The target is a bacterial transcriptional regulator of the MerR family, and the sequence used here may be only one domain of it. Proteins of this family typically bind DNA and switch genes on or off in response to a signal. The binder is an antibody Fv, made of one heavy and one light variable domain. Residues are numbered sequentially along each chain as shown.

Target sequence: MSVIVKKLYYSISEVCEMTQLKQYVLRYWENEFDILQPSKNRSGNRIYTKEDIENILVIKRLLYDEKYTIEGAKKVLSEEESHATIQTETDTIQLFREIKSDIMSIIKDLK

Starting antibody, heavy then light: VH: DVKLVESGGGLVKLGGSLKLSCAASGFFFGLHNMSWVRQTPEKRLELVATIFLVGNETYHPDTMKGRFTISRDNAKNTLYLQMSSLKSEDTALYYCARIPIGRVRVMNYWGQGTTLTVSS VL: DVVMTQTPLSLPVSLGDPASISCRSSQSLVNVYGDNALHWYLQKPGQSPKLLIYKASTRASGVPDKFSGSGSGTDFTLKISRVEAEDQGVYFCSQSITDNATFGGGTKLEIK

Predicted structure:
Amino acid sequence: MSVIVKKLYYSISEVCEMTQLKQYVLRYWENEFDILQPSKNRSGNRIYTKEDIENILVIKRLLYDEKYTIEGAKKVLSEEESHATIQTETDTIQLFREIKSDIMSIIKDLK
Amino acid sequence: DVKLVESGGGLVKLGGSLKLSCAASGFFFGLHNMSWVRQTPEKRLELVATIFLVGNETYHPDTMKGRFTISRDNAKNTLYLQMSSLKSEDTALYYCARIPIGRVRVMNYWGQGTTLTVSS
Amino acid sequence: DVVMTQTPLSLPVSLGDPASISCRSSQSLVNVYGDNALHWYLQKPGQSPKLLIYKASTRASGVPDKFSGSGSGTDFTLKISRVEAEDQGVYFCSQSITDNATFGGGTKLEIK
Repeated sequence: MSVIVKKLYYSISEVCEMTQLKQYVLRYWENEFDILQPSKNRSGNRIYTKEDIENILVIKRLLYDEKYTIEGAKKVLSEEESHATIQTETDTIQLFREIKSDIMSIIKDLK
Repeated sequence: DVKLVESGGGLVKLGGSLKLSCAASGFFFGLHNMSWVRQTPEKRLELVATIFLVGNETYHPDTMKGRFTISRDNAKNTLYLQMSSLKSEDTALYYCARIPIGRVRVMNYWGQGTTLTVSS
Repeated sequence: DVVMTQTPLSLPVSLGDPASISCRSSQSLVNVYGDNALHWYLQKPGQSPKLLIYKASTRASGVPDKFSGSGSGTDFTLKISRVEAEDQGVYFCSQSITDNATFGGGTKLEIK
């Protein structure tokens, strides 16, 4: 099976057709969502990568299918967008490190 | 908790077939690109395949094309790797990896892996 | 394919000493957003790889600040300011500039 390689870059009109969204919706989401920051070509026109389209579809699913508010979707995306792990294990490890640091500080103060 | 658990590895004859699974939990599985990465006996890491959230598009390096097929079932939170025409160089530890949402495709969580051994 | 070359392959270090690992790519890793698509992973003995640094210099969550990444374009460095026993393992660099992610050959860090 071969992967079909699409265009490297898409115009806003192409993206709107592909995602079934209006241009004003995409422009509004660009202002609201940090993960959606398309580049511009030499003429100053927006260009969208495959990654940009992926992020648009994620936002669309959160708002339309999962019925999040914009603020709710932003919160989910800030947790999922991180290139670091967003998991209970990581949070627990950080808590233990903070406790250890606090204990070591107390020990120093006693001496 | 993000959890990725690979299964389905084992001993397979040259030219044989095997299907690997990766059970995922603790995150929005359908919103993430997912990859299979293998570690050879020499400890080298190699991308095997990626499946994208867009249209179920997939990527396979040329050395894997035609022999390996990545797929996913978002309802079951499960990633699959169908392998066929297995060669001795396919002997490896196979990891399932999660790619976070965003603009840079890193593998921010890896499972513990499942071992494939291809015998002559 | 983008070839990733890591040096050294083996890095014995005395406890408490600094360590430095080099990674070179066969092409620029700067993407259309201006980010370096270069990442560092640590695989501790008996464990799967874990993300340490992404985009050349950004530490993953929970990674101590003794780990730092630097470099741009084709030449990158991972530094560990003070090596401890828990830092032992194999360090890999990886690129994601294309869909065909590739990895360096690894650097095994051991306390001598």

The effects described here, like the structures behind them, were computed rather than measured; they are likely, but remain unverified.

The site on the target combined a greasy patch with a good deal of charge. Val58, Leu62, Val76 and Leu77, all in helices, supplied the nonpolar surface. Around them lay the acidic residues Glu51, Asp52, Glu54 and Glu80 and the basic residues Lys50 and Arg61. In the starting model the heavy chain made most of the contacts. Its Leu31 and Ile101 rested on the greasy patch, its Glu57 paired with the target's Lys50, and its Arg105 paired with Glu51 and Glu54. The light chain contributed mainly through Val32, against the target's Tyr9, and Tyr33, near Thr49 and Asp52. This antibody was the first template, and each round tried one mutation on the best design so far.

The first round tested Gly102Arg in the third heavy-chain loop (CDR-H3). Gly102 has no side chain, and it made only slight contact with the target's Glu51 and Asn55. Looking at Gly102Arg, the predicted binding verdict was unfavorable, and the template stayed as it was. The new arginine did form salt bridges with the target's Glu80 and Glu81, but the whole binder shifted in the model. A likely reason is size: a long side chain where there had been none may have disturbed the fit by more than the new charge pairs repaid.

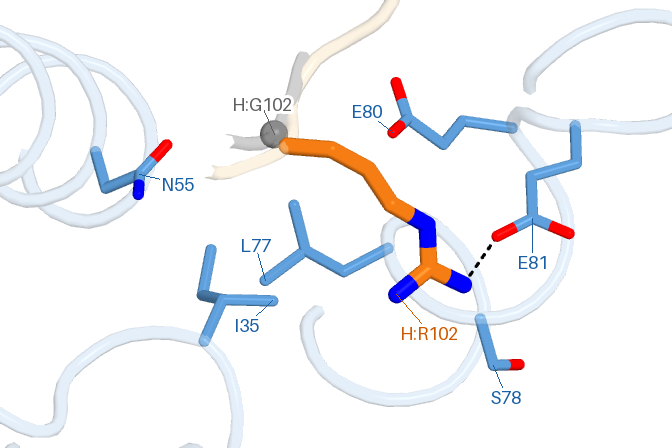
Heavy-chain Gly102Arg, with the old side chain in gray, the new one in orange and target residues, including Asn55, Glu80 and Glu81, in blue. These views use one predicted model apiece and draw its polar contacts as dashes; only those that persist from model to model count as bonds in the text.

The next round turned to the second heavy-chain loop (CDR-H2) with Tyr59Phe, which removes a single hydroxyl group. Tyr59 had no steady contact with the target. Predicted engagement of the target by the Tyr59Phe variant persisted unchanged, and the template was kept. Phe59 made no steady contact either, so the lost hydroxyl had probably not been doing any work at the interface.

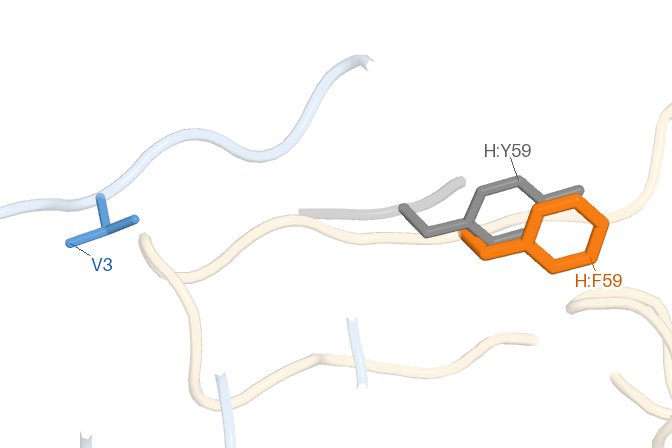
Heavy-chain Tyr59Phe, with the target's Val3 drawn nearby.

The third round moved to the second light-chain loop (CDR-L2), where Ala60Met put a longer, flexible, nonpolar side chain in place of a small one. Ala60 had only brushed the target's Ala84. The Ala60Met form of the binder was predicted to grip the target just as tightly, so the template did not change. Met60 settled into no steady contact, although heavy Tyr109 now packed against the target's His83. The extra length probably found no surface to rest on.

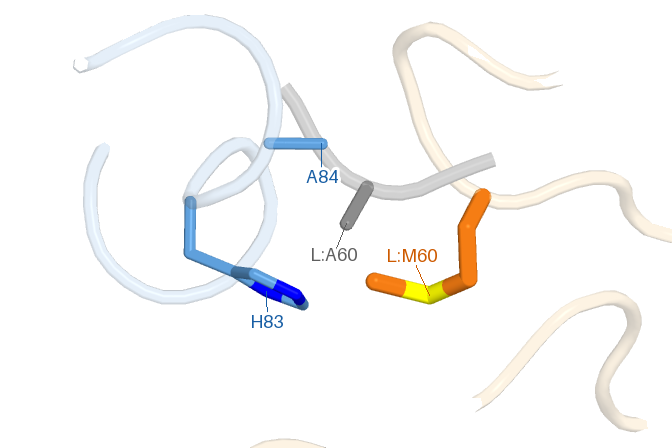
Light-chain Ala60Met, with the target's His83 and Ala84.

Close by in the same light-chain loop, the fourth round tried Lys55Arg, a swap of one positive side chain for another. Lys55 had no steady contact with the target. The binder was altered by Lys55Arg, and its predicted grip on the target was thereby kept as it was; the template carried on without the mutation. Arg55 made no steady contact either, and with the charge also preserved, little reason for a change remained.

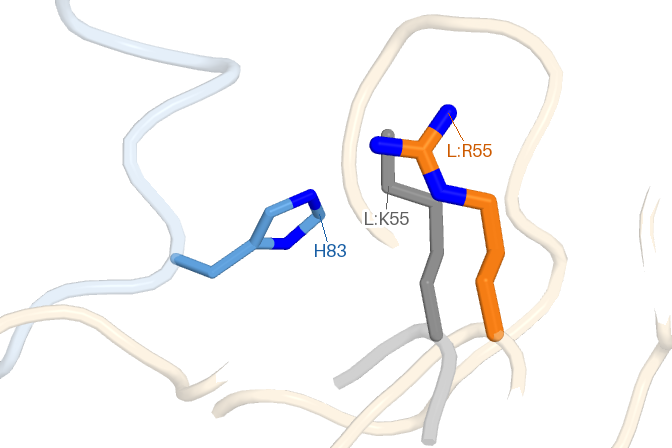
Light-chain Lys55Arg, with the target's His83.

The fifth round tested Tyr33Met in the first light-chain loop (CDR-L1). Tyr33 was hydrogen-bonded to the target's Thr49 and Asp52 and also packed against Asp52. Looking at Tyr33Met, the predicted binding verdict was unfavorable, and Tyr33 was retained. Met33 made only slight contact with the target's Gln37 and Ser39, and the binder shifted. New contacts did appear elsewhere, among them a salt bridge from heavy Arg103 to Asp52, but they did not make up the loss. Methionine has no hydroxyl group, so it probably could not replace the tyrosine's hydrogen bonds to this polar part of the target.

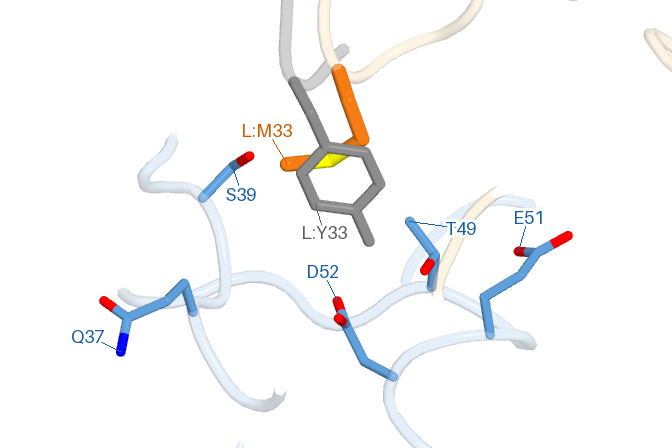
Light-chain Tyr33Met, with target residues including Gln37, Ser39, Thr49 and Asp52.

In the sixth round the mutation was Pro100Lys, in CDR-H3. Pro100 had packed against the target's His83. Predicted engagement of the target by the Pro100Lys variant intensified, and this design became the new template. The contacts do not explain why. Lys100 itself touched nothing steadily, the packing on His83 was gone, and the binder had settled into a somewhat different pose. A positive charge near the target's acidic Glu80 and Glu81 may have helped from a distance, but that is only a guess.

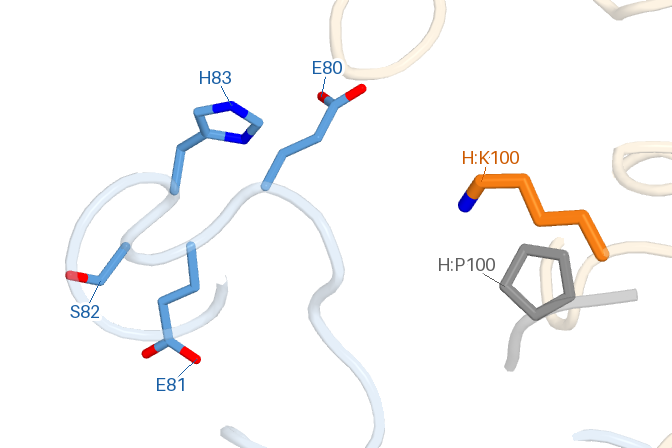
Heavy-chain Pro100Lys, with the target's Glu80, Glu81, Ser82 and His83.

The seventh round tried Ile97Leu in the third light-chain loop (CDR-L3), exchanging two nonpolar side chains of the same size but different branching. Ile97 had no steady contact with the target. The Ile97Leu form of the binder was predicted to grip the target just as tightly, and the template stood. Leu97 also stayed clear of the target, which fits the lack of effect.

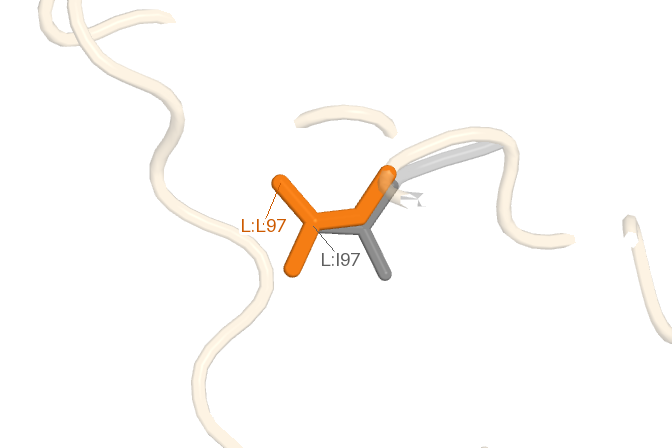
Light-chain Ile97Leu, with no target residue close enough to be drawn.

The eighth round returned to CDR-H2 with Glu57Tyr. Glu57 formed a salt bridge with the target's Lys50. The binder was altered by Glu57Tyr, and its predicted grip on the target was thereby loosened, so Glu57 stayed in the template. Tyr57 packed against Lys50, and light Asp99 formed a salt bridge with the same lysine. Against that, heavy Phe52 lost its packing on Lys50, heavy Val54 its packing on Val3, and heavy Arg103 its hydrogen bond to the backbone of Gln37. The neutral tyrosine could not pair with the lysine's positive charge as glutamate had, which is the likeliest cause.

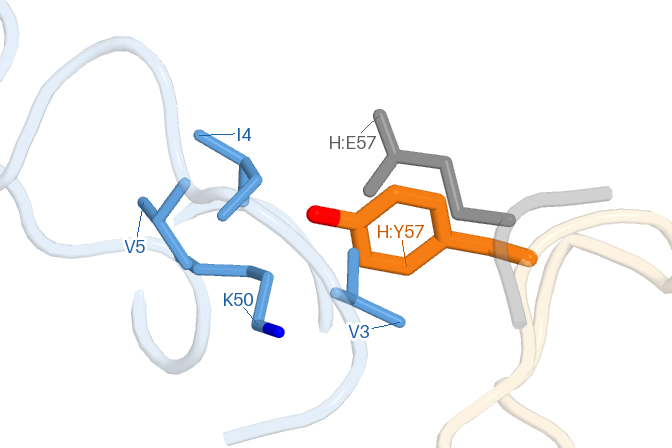
Heavy-chain Glu57Tyr, with the target's Val3, Ile4, Val5 and Lys50.

The ninth round tested Arg105Asn in CDR-H3. Arg105 packed against the target's Glu51 and formed salt bridges with Glu51 and Glu54, although it also lay close to the like-charged Lys50. Looking at Arg105Asn, the predicted binding verdict was unfavorable, and the arginine was kept. Asn105 made only slight contact with Glu51. Heavy Glu57 lost its salt bridge with Lys50, while light Asp99 gained one. Heavy Phe28 and Leu53 picked up some packing, on Glu66 and Leu57, without rescuing the design. Asparagine is shorter and uncharged, so it could not form salt bridges with the two glutamates.

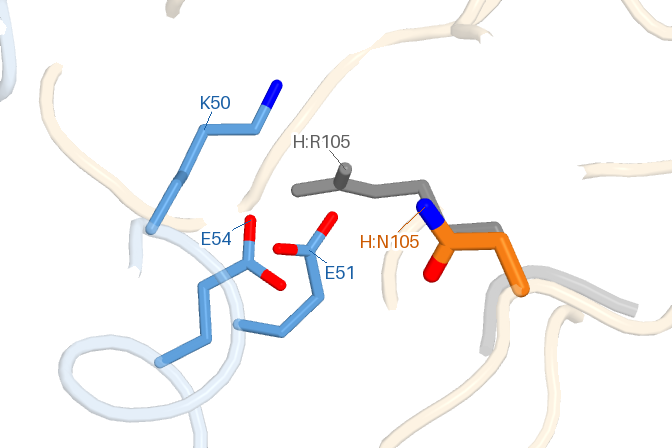
Heavy-chain Arg105Asn, with the target's Lys50, Glu51 and Glu54.

The tenth round went back to CDR-L2 with Ser61Asn, a change from a small polar side chain to a larger one. Ser61 had made slight contact with the target's Glu80. Predicted engagement of the target by the Ser61Asn variant persisted unchanged, and the template was not replaced. Yet Asn61 packed against Glu80, and its side chain hydrogen-bonded to that residue's backbone. The contacts do not show why this brought no gain; it is a reminder that an added hydrogen bond need not mean a stronger predicted grip.

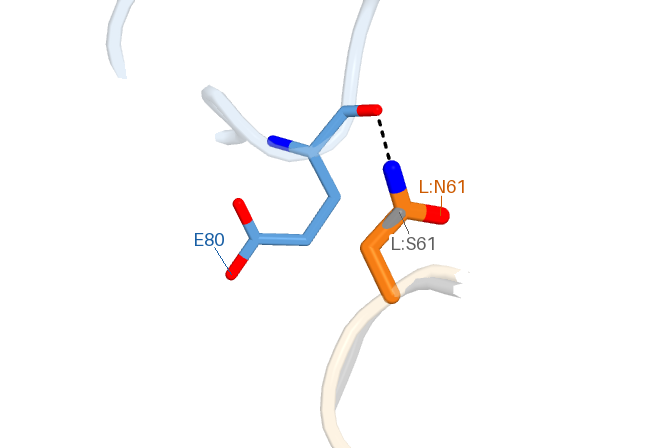
Light-chain Ser61Asn, with the old binder laid onto the new pose and the target's Glu80 drawn.

The eleventh round tried Ile101Trp in CDR-H3. Ile101 packed against the target's Val58 and Leu77. The Ile101Trp form of the binder was predicted to grip the target more tightly, and it became the new template. Trp101 packed on Val58, Val76, Leu77 and Glu80, and its backbone formed a hydrogen bond with Glu80. Heavy Phe28 now reached Leu62 and Glu66, though heavy Leu31 lost its packing on Leu62. The large aromatic side chain probably covered more of the greasy patch than isoleucine could.

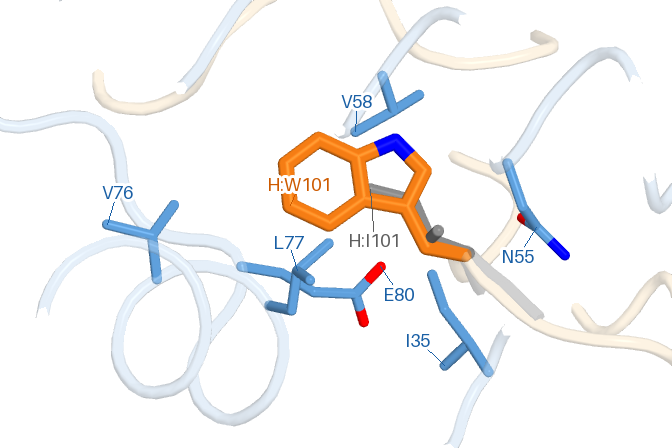
Heavy-chain Ile101Trp, with target residues including Val58, Val76, Leu77 and Glu80.

The twelfth round tested Gly30Asp in the first heavy-chain loop (CDR-H1), which introduces a negative charge. Gly30 had no steady contact with the target. The binder was altered by Gly30Asp, and its predicted grip on the target was thereby tightened; the mutation joined the template. Asp30 formed a salt bridge with the target's Arg61. Some contacts around the target's Glu80 and Ser82 were lost, including a hydrogen bond from the side chain of heavy Arg98 to the backbone of Glu80. The attraction between opposite charges at Arg61 probably outweighed them.

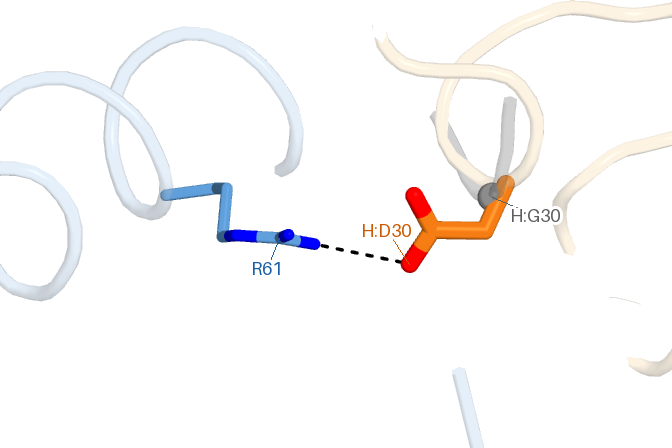
Heavy-chain Gly30Asp, with the target's Arg61.

The thirteenth round tested Trp101Ile, restoring the original residue in a template that now carried Lys100 and Asp30. Trp101 packed on the target's Val58, Val76, Leu77 and Glu79, and its backbone was hydrogen-bonded to Glu79. Looking at Trp101Ile, the predicted binding verdict was unfavorable, and the tryptophan stayed. Ile101 kept only the packing on Val58 and Leu77, and heavy Phe28 lost its contact with Leu62. The smaller side chain probably left part of the greasy patch uncovered, the mirror image of the earlier exchange.

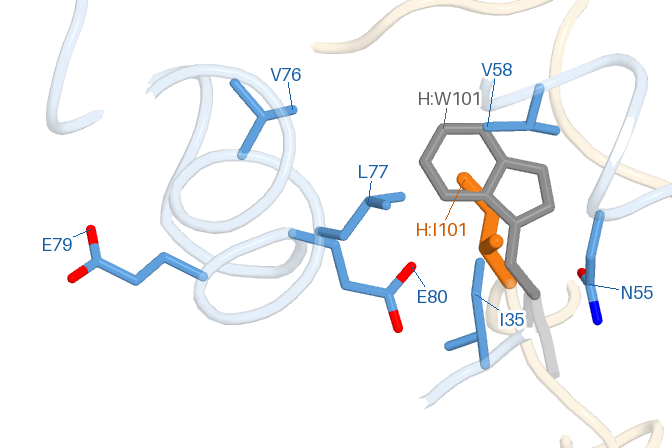
Heavy-chain Trp101Ile, with target residues including Val58, Val76, Leu77 and Glu79.

The fourteenth round came back to position 102 with Gly102Ala, which adds just one methyl group. The backbone of Gly102 was now hydrogen-bonded to the target's Asn55. Predicted engagement of the target by the Gly102Ala variant persisted unchanged, and the template kept its glycine. Ala102 preserved the backbone hydrogen bond. Heavy Lys100 gained a salt bridge with Glu79, and heavy Arg103 packed on Ile35, but neither improved the outcome. A methyl group was probably small enough to be accommodated where arginine was not.

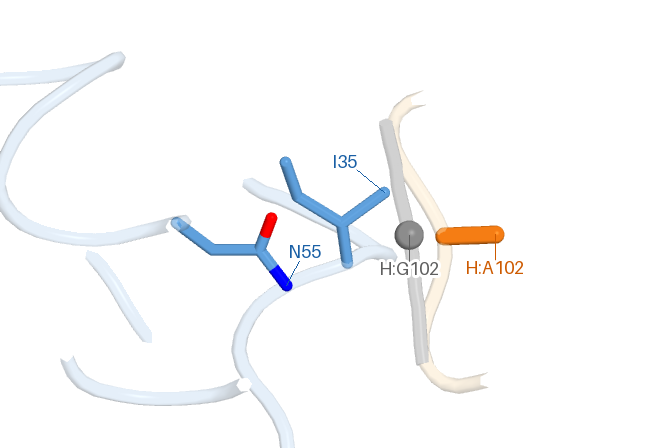
Heavy-chain Gly102Ala, with the target's Ile35 and Asn55.

The best design of the run was therefore the template carrying three heavy-chain mutations, Pro100Lys, Ile101Trp and Gly30Asp. It was predicted to bind far better than the starting antibody.

Best design, heavy then light: VH: DVKLVESGGGLVKLGGSLKLSCAASGFFFDLHNMSWVRQTPEKRLELVATIFLVGNETYHPDTMKGRFTISRDNAKNTLYLQMSSLKSEDTALYYCARIKWGRVRVMNYWGQGTTLTVSS VL: DVVMTQTPLSLPVSLGDPASISCRSSQSLVNVYGDNALHWYLQKPGQSPKLLIYKASTRASGVPDKFSGSGSGTDFTLKISRVEAEDQGVYFCSQSITDNATFGGGTKLEIK

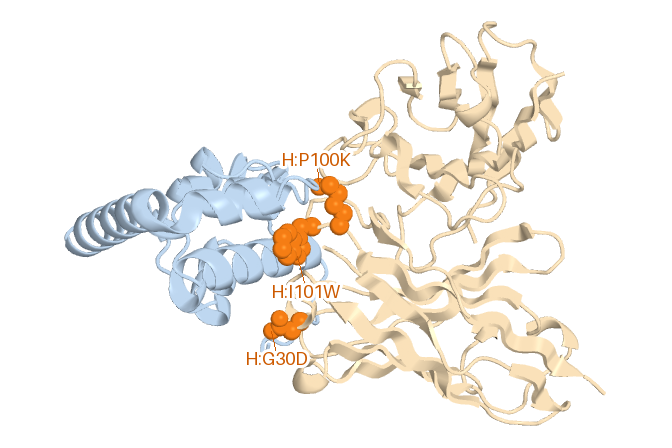
The whole complex, with the target in pale blue, the binder in pale orange and the side chains that differ from the start as orange spheres.

Taken together, the predictions favored a heavy chain that covered the target's greasy patch and matched the charges around it. At heavy position 101 they favored a large aromatic side chain over Val58, Val76 and Leu77; tryptophan beat isoleucine in both directions. At heavy position 30 they favored an acid facing Arg61, though aspartate was the only replacement tried. Heavy Glu57, opposite Lys50, and heavy Arg105, opposite Glu51 and Glu54, were best left charged, since the one neutral substitute tried at each was predicted to weaken binding. In the light chain, Tyr33 was favored for its hydrogen bonds to Thr49 and Asp52.

Heavy position 102 called for something small: glycine and alanine served equally well, and arginine did not, even with new salt bridges. Lysine was favored over proline at heavy position 100, for reasons that remain unclear. Heavy Phe28, Leu31, Asn33 and Arg98 also touched the target in the best model, but were never varied, so their importance is untested. Heavy position 59 and light positions 55, 60, 61 and 97 tolerated the single change made at each and offered no gain. What the predictions advise against is giving up a charge that already has its partner, shrinking the side chain over the greasy patch, or forcing bulk into the tight turn at heavy position 102.